Client: The target is a dinitrogenase iron-molybdenum cofactor biosynthesis domain-containing protein from Planctomycetota: MKVAIPHWQGRVSPVFDVAGNVMIVEINGGVEQSRQDVVFDVEEPQVRAARLAETGADVLVCGAISWPLEMAVSAAGIEVIPQTCGDVEGVLAAFIDGRLSQGAFLMPGCCGRRRRSRVRRRRGRP

The starting minibinder is: SSEEELDEKEQRAYKKYLKAFKKVLKKYDELGDGLSDSELDEIYEEFDEIIEPYFEKTEELRQ

Predicted starting complex, target first:
């Protein structure tokens, strides 16, 4: 399977809609087999989603993503895991280990949402 | 449909914040490589300040 992770300065890109570099990682049996970096130079949601689909990605792990782009990516058969931040290598390792859905990657310092994480509010949920 | 109306409101809000985000990104791309972890932490906090209102709005619309 292949996971796409948009990145900037070694961290998950804050916004996929304008991310210029996307790392595509092939994983089999919980082991990374290969990786490639793909340059994205278009912003039109449907064109950007088509470009992502051409990489063969099965999953997109990203930060913020607009609704039209998220819908276009999902329509191409790609699962979207949004609102992720952190060091790219740490995020990739957590994805491989199945730990990404835990709140560790909503921590401060990557996306700046440490005090107001809405996907996983601190201990109090309304 | 209500889904189409929500998408349009979300898209307008997102485009507004993307424009502000791209200004900040361009400012820091001009600094080049070699940003320290503490510099990146501050930059990502600035990104969050721009996109946080969008996330709060879209979560309210989806609920």

What does the site look like?

Consultant: The binder's two helices lie across mostly loop residues of the target. Target W8, P14, V15 and V18 offer nonpolar surface, R11, D17 and E43 offer charges, and S66 and W67 sit near the binder's ends. All structures and binding outcomes here are computed, not measured.

Client: What does D48->A in the binder's second helix do?

Consultant: The candidate is expected to bind about as well as the start, which stays the baseline. Binder D48 rests against target G112 and R113, while alanine only grazes P108, G109 and R114 as the binder repositions. The aspartate seems dispensable.

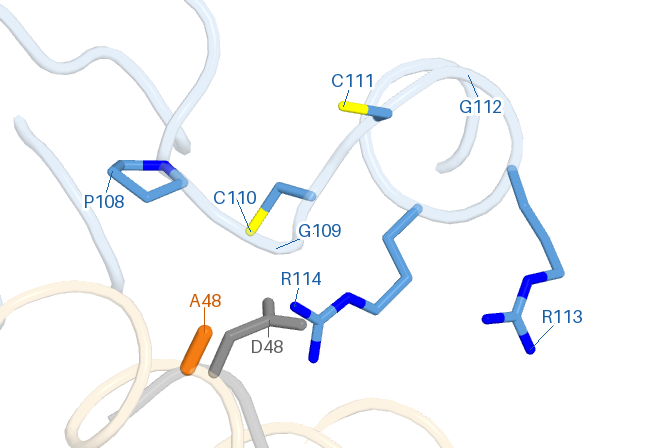
D48->A near target G112, R113 and R114, with the old side chain gray, the new one orange and target residues blue. Only one of the repeated predictions is pictured each time, with dashes for its possible hydrogen bonds; the text counts only contacts that most of the models share.

Client: And Q11->L with E45->G?

Consultant: Predicted binding is essentially unchanged, so neither swap is kept. Neither position holds a consistent contact with the target before or after.

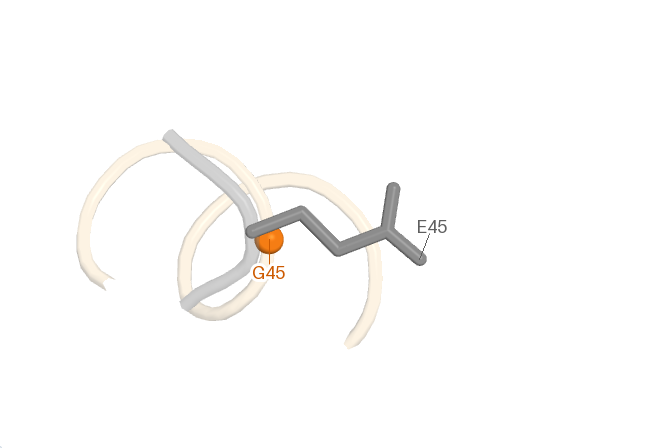
E45->G, with the old binder overlaid on the new pose and no target residue close enough to draw.

Client: What about L40->D with Y44->W?

Consultant: This is expected to be a weaker binder. In the second helix, binder L40 lies against target W8, Q9 and R11, while binder Y44 hydrogen-bonds to the backbone of target W8 and V12. The candidate cannot be placed reliably, so its contacts are unknown. Adding charge beside a tryptophan and losing the tyrosine hydroxyl could both hurt.

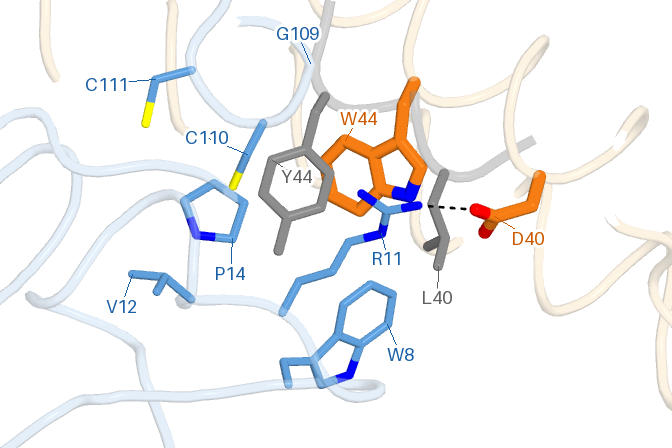
Y44->W and L40->D near target W8, R11, V12 and P14.

Client: Suppose L40->D comes with E10->I instead?

Consultant: Again a weaker binder is expected. Binder E10 normally touches target W67, but the new placement is too uncertain to interpret. The shared swap suggests that aspartate suits position 40 poorly, even with target R11 nearby, though it is never tested alone.

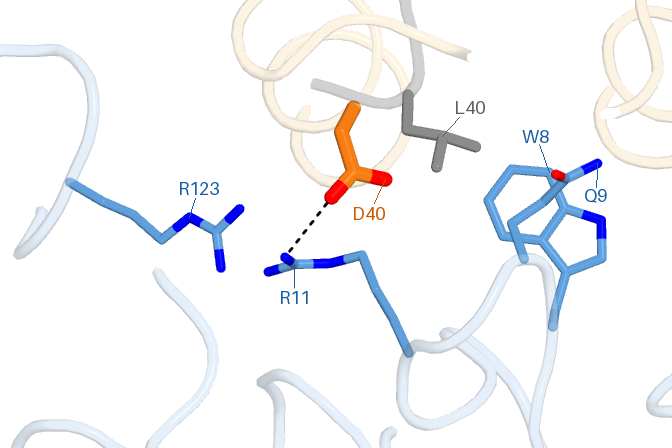
L40->D near target W8, Q9 and R11.

Client: How about D7->N?

Consultant: It should be an equally good binder, and the baseline stands. This first-helix position has no lasting target contact, with or without its charge.

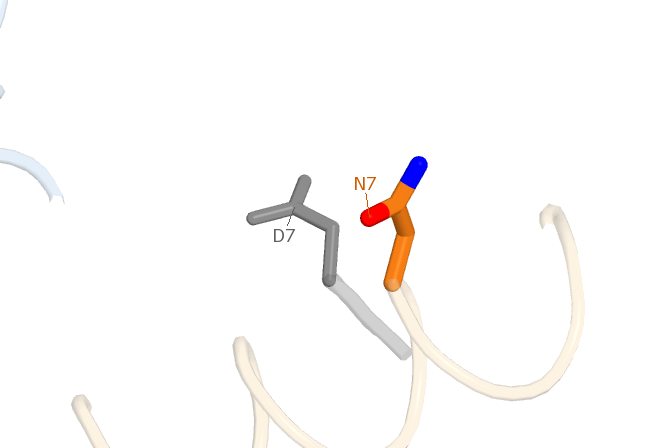
D7->N, with the old binder overlaid on the new pose and no target residue within drawing range.

Client: And F55->H with E59->D?

Consultant: Expected binding stays about level, and the pair is dropped. Binder F55 leans on target A64 and R113, whereas histidine just brushes Q83. Binder D59 adds a faint touch on target R125. The phenylalanine's contacts appear replaceable here.

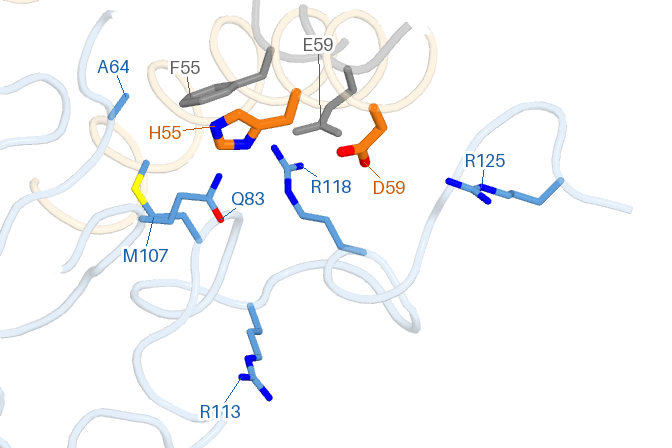
F55->H and E59->D near target A64, Q83, R113 and R125.

Client: What happens with F21->A?

Consultant: It is expected to be a stronger binder and becomes the baseline. Binder F21, in the first helix, covers target P14, V15 and V18, and alanine keeps only V15. However, binder Y17 now meets target V15 and hydrogen-bonds to D17, while binder Y14 moves from target D17 to P68. The large ring may have been keeping its neighbors from settling against the target.

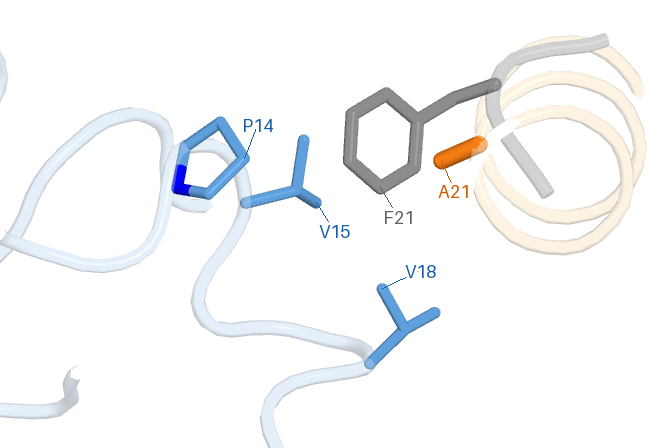
F21->A beside target P14, V15 and V18.

Client: What does D37->E change?

Consultant: Little in predicted strength, so D37 stays. Both acids form a salt bridge with target R11, but glutamate loses the backbone hydrogen bond to it. Keeping the charge pair may be enough.

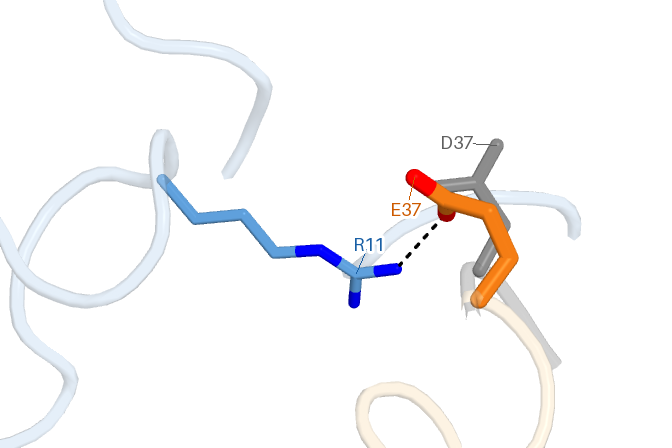
D37->E beside target R11.

Client: And G34->P, in the loop between the helices?

Consultant: The candidate is expected to be a comparable binder and is not adopted. The glycine's slight touch on target Q9 disappears. Elsewhere, gains such as binder L35 against target W8 may offset losses such as binder Y54's hydrogen bond to the backbone of target W67.

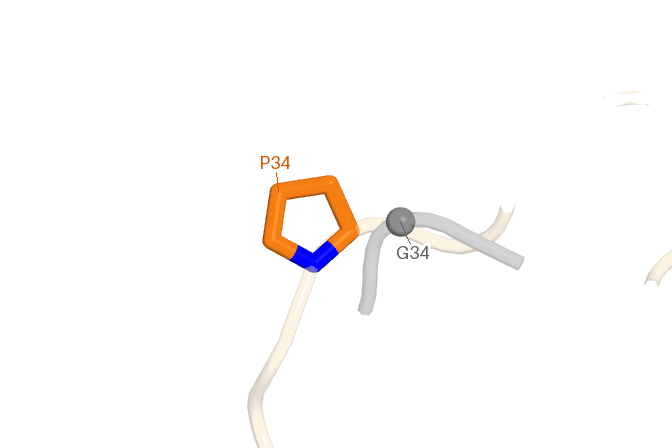
G34->P, with no target residue near enough to show.

Client: What about Y17->H with I51->L?

Consultant: Expect a weaker binder. Binder Y17 lies against target V15, D17 and S66, and histidine holds none of them. In the second helix, binder I51 reaches target V15, A64 and C111, but leucine retains only V15, and the binder moves. Both swaps thin the coverage around target V15, so either could be responsible.

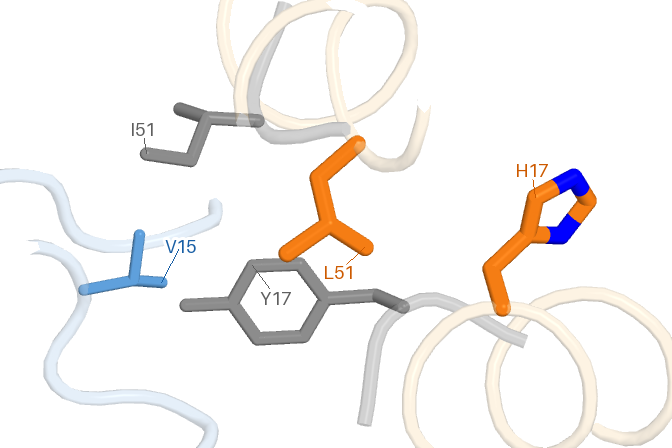
I51->L and Y17->H with target V15, the old binder overlaid on the new pose.

Client: How does Y17->F with L25->N fare?

Consultant: The pair is expected to make a stronger binder, and both swaps enter the baseline. Binder F17 gives up the hydrogen bond to target D17 but stays on V15 and S66, suggesting that the ring matters more than the hydroxyl. Binder N25 keeps the leucine's contact with target V18 and loses W8. Binder D29's hydrogen bond to target W8 also goes, so the contacts do not readily explain the gain.

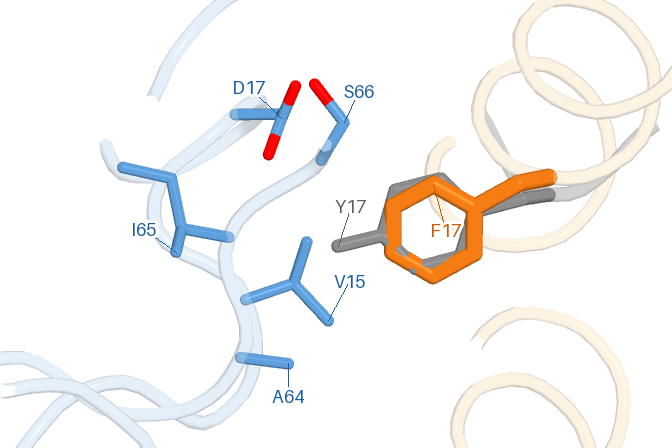
Y17->F near target V15, D17 and S66.

Client: And D37->E with E52->R?

Consultant: This one is expected to be a much weaker binder. Binder E37 still pairs with target R11, without the backbone hydrogen bond. Binder E52 skims target G109 and R113, and arginine skims only G109. Since D37->E alone is neutral on an earlier baseline, I suspect the new positive charge, which may repel the target's arginine-rich tail.

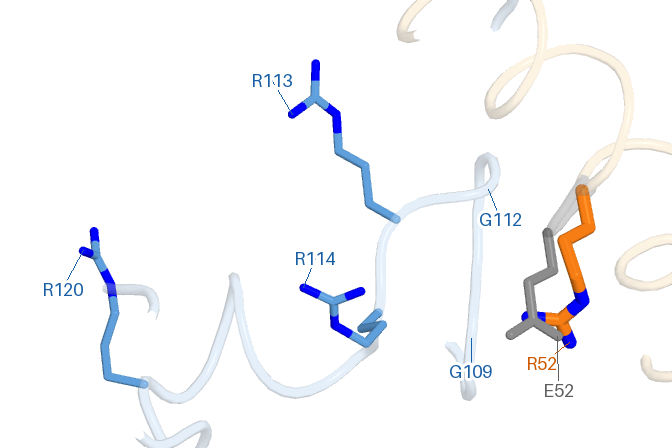
E52->R near target G109, R113 and R114.

Client: What comes of G32->P with E56->R?

Consultant: A far weaker binder is expected. Binder G32 in the loop makes a backbone hydrogen bond to target Q9, which is lost with proline. Binder position 56 has no regular contact either way. The binder slides, and its D37 lets go of target R11. A stiffened loop or added positive charge could be the cause.

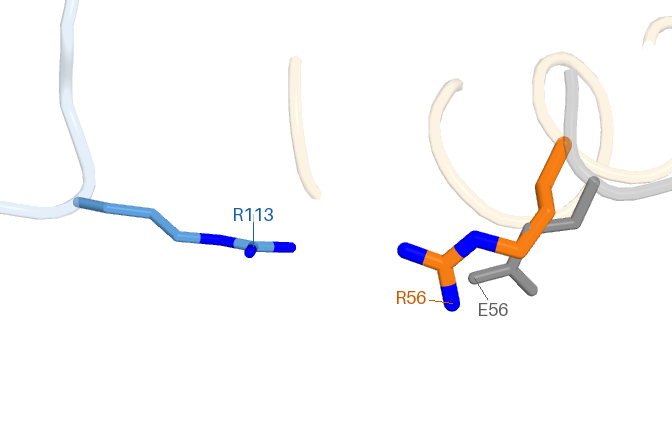
E56->R near target R113, with the old binder overlaid on the new pose.

Client: What about A21->W with L35->Q?

Consultant: The predictions point to a much weaker binder. In the baseline, binder A21 touches target V18 and binder L35 touches target Q9, but the candidate has no trustworthy placement. Crowding by tryptophan would fit the earlier benefit of shrinking position 21, although the loop swap may contribute.

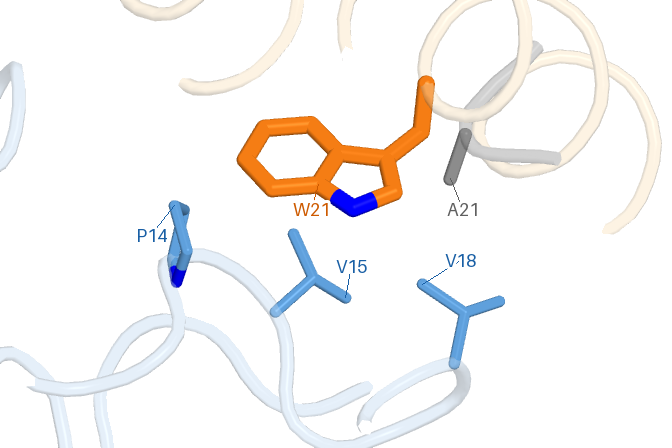
A21->W beside target P14, V15 and V18.

Client: And E10->D with R62->Q?

Consultant: Together they are expected to give a far weaker binder. Binder R62 lies against target W67 and binder E10 grazes it, while neither shorter replacement keeps hold. The binder also moves, breaking its D37 links to target R11. Contact with target W67 may help seat the whole binder.

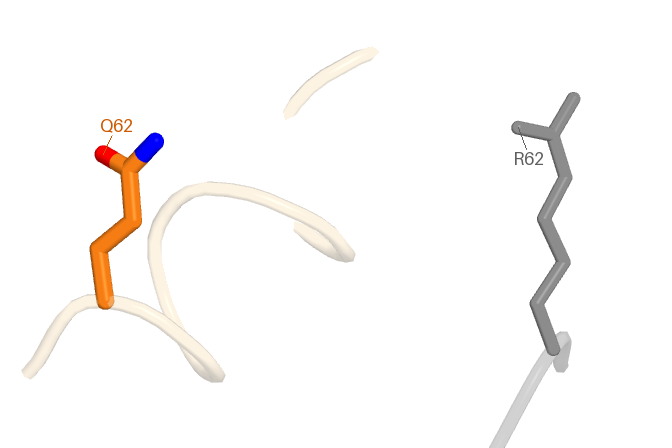
R62->Q, with the old binder overlaid on the new pose and no target residue close enough to appear.

Client: What do K22->L and I43->V do?

Consultant: This candidate is expected to be a stronger binder, and it takes over as the baseline. Binder K22 forms a salt bridge with target E43. Leucine gives that up but touches both E43 and V18, adding nonpolar cover. Binder V43 stays against target W8, as isoleucine does. Binder L18 also reaches target E43, and binder N25 gains a hydrogen bond to the backbone of target V18.

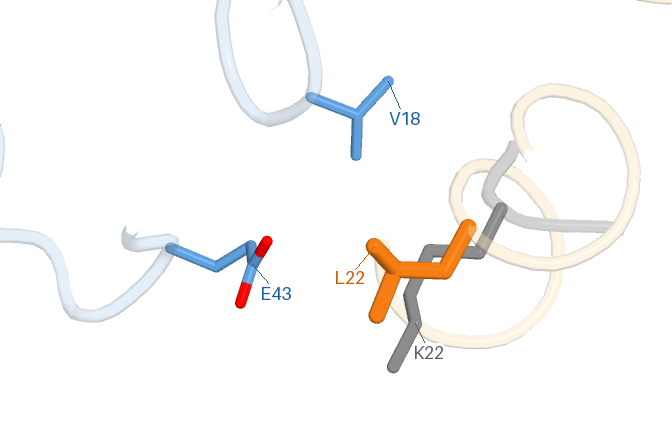
K22->L beside target V18 and E43.

Client: What if L22->K is made alone?

Consultant: Then a much weaker binder is expected, so L22 stays. Lysine restores the salt bridge with target E43 but loses V18, and the binder shifts. With binder V43 unchanged, this isolates position 22. Covering the target's valine appears worth more than the charge pair, perhaps because water competes for exposed charges.

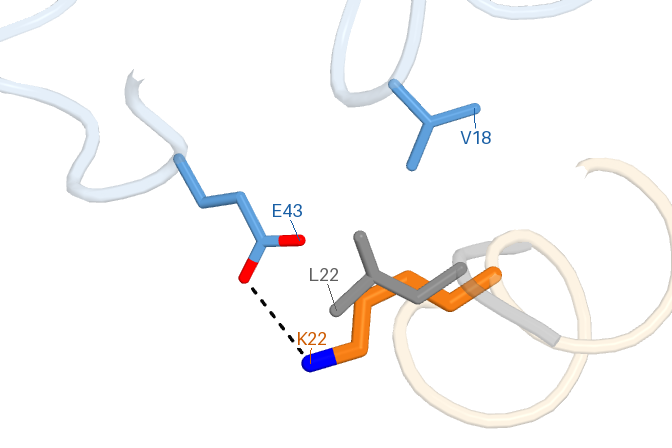
L22->K beside target V18 and E43.

Client: How about D33->S with L40->W?

Consultant: It is expected to be a weaker binder. Binder position 33 brushes target Q9 either way, and tryptophan meets the same target W8, Q9 and R11 as leucine. Yet the binder is displaced, with its Y14 leaving target P68 and its F17 leaving target S66, both now against target D17. The extra bulk may push it out of position.

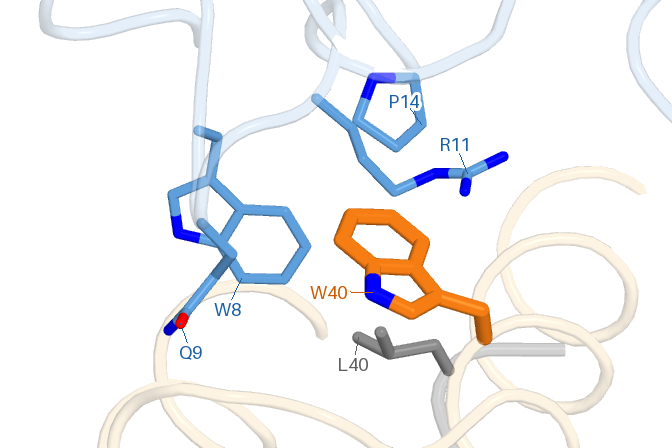
L40->W among target W8, Q9, R11 and P14.

Client: And Q11->K with L40->W?

Consultant: Here too the expectation is a weaker binder. Binder Q11's light touch on target P68 vanishes, while binder W40 keeps the leucine's partners. Binder Y14 and F17 again move from the target's S66 region to D17. A similar displacement with a different companion swap points toward the tryptophan.

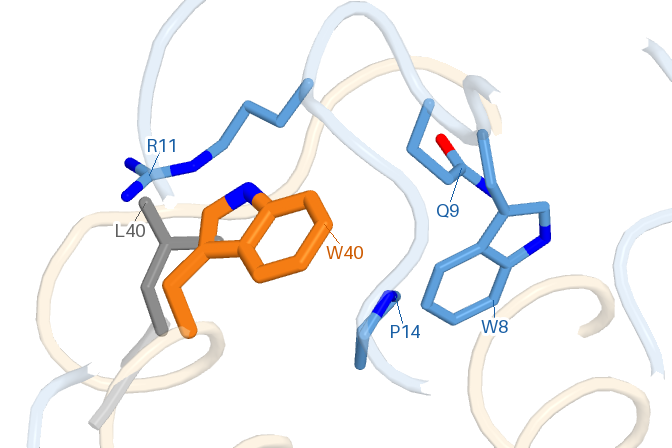
L40->W among target W8, Q9, R11 and P14, with the old binder overlaid on the new pose.

Client: Which design comes out best overall?

Consultant: The one carrying Y17->F, F21->A, K22->L, L25->N and I43->V. It is expected to be a far stronger binder than the start, and its interface is predicted with confidence: SSEEELDEKEQRAYKKFLKAALKVNKKYDELGDGLSDSELDEVYEEFDEIIEPYFEKTEELRQ

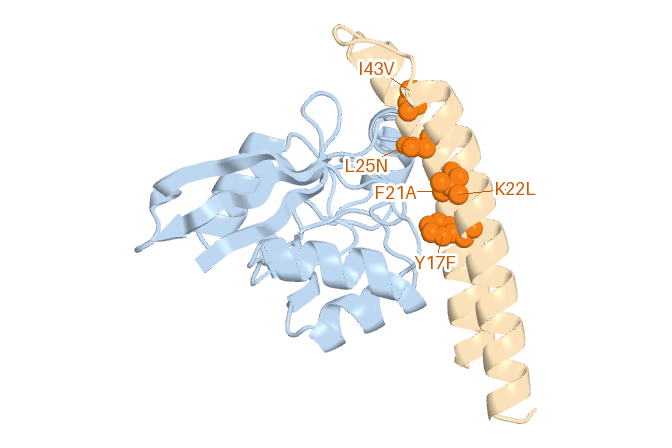
The final complex, with the target pale blue, the binder pale orange and side chains that differ from the start as orange spheres.

Client: So what does this target want from a binder?

Consultant: The predictions favor well-fitted nonpolar cover over target P14, V15 and V18. That means a small residue at binder position 21 and leucine at 22, with F17, F47 and I51 gathered around target V15. Around target W8, the best design has binder Y28, L35, V43, Y44 and a medium-sized hydrophobic residue at 40.

Polar links surround this core. Binder acids at 37 and 41 pair with target R11, and binder E45 pairs with target R116. Binder N25, Y44 and Y54 hydrogen-bond to the target's backbone, and binder G32 bonds to target Q9. At the other end, binder Y14 lies on target S66 and P68, and binder R62 on target W67.

The predictions disfavor bulk at binder position 21, lysine at 22, and aspartate or tryptophan at 40. Less certainly, because the swaps come in pairs, they also argue against histidine at 17, proline at 32, arginine at 52 or 56, and shortening the side chains that reach target W67.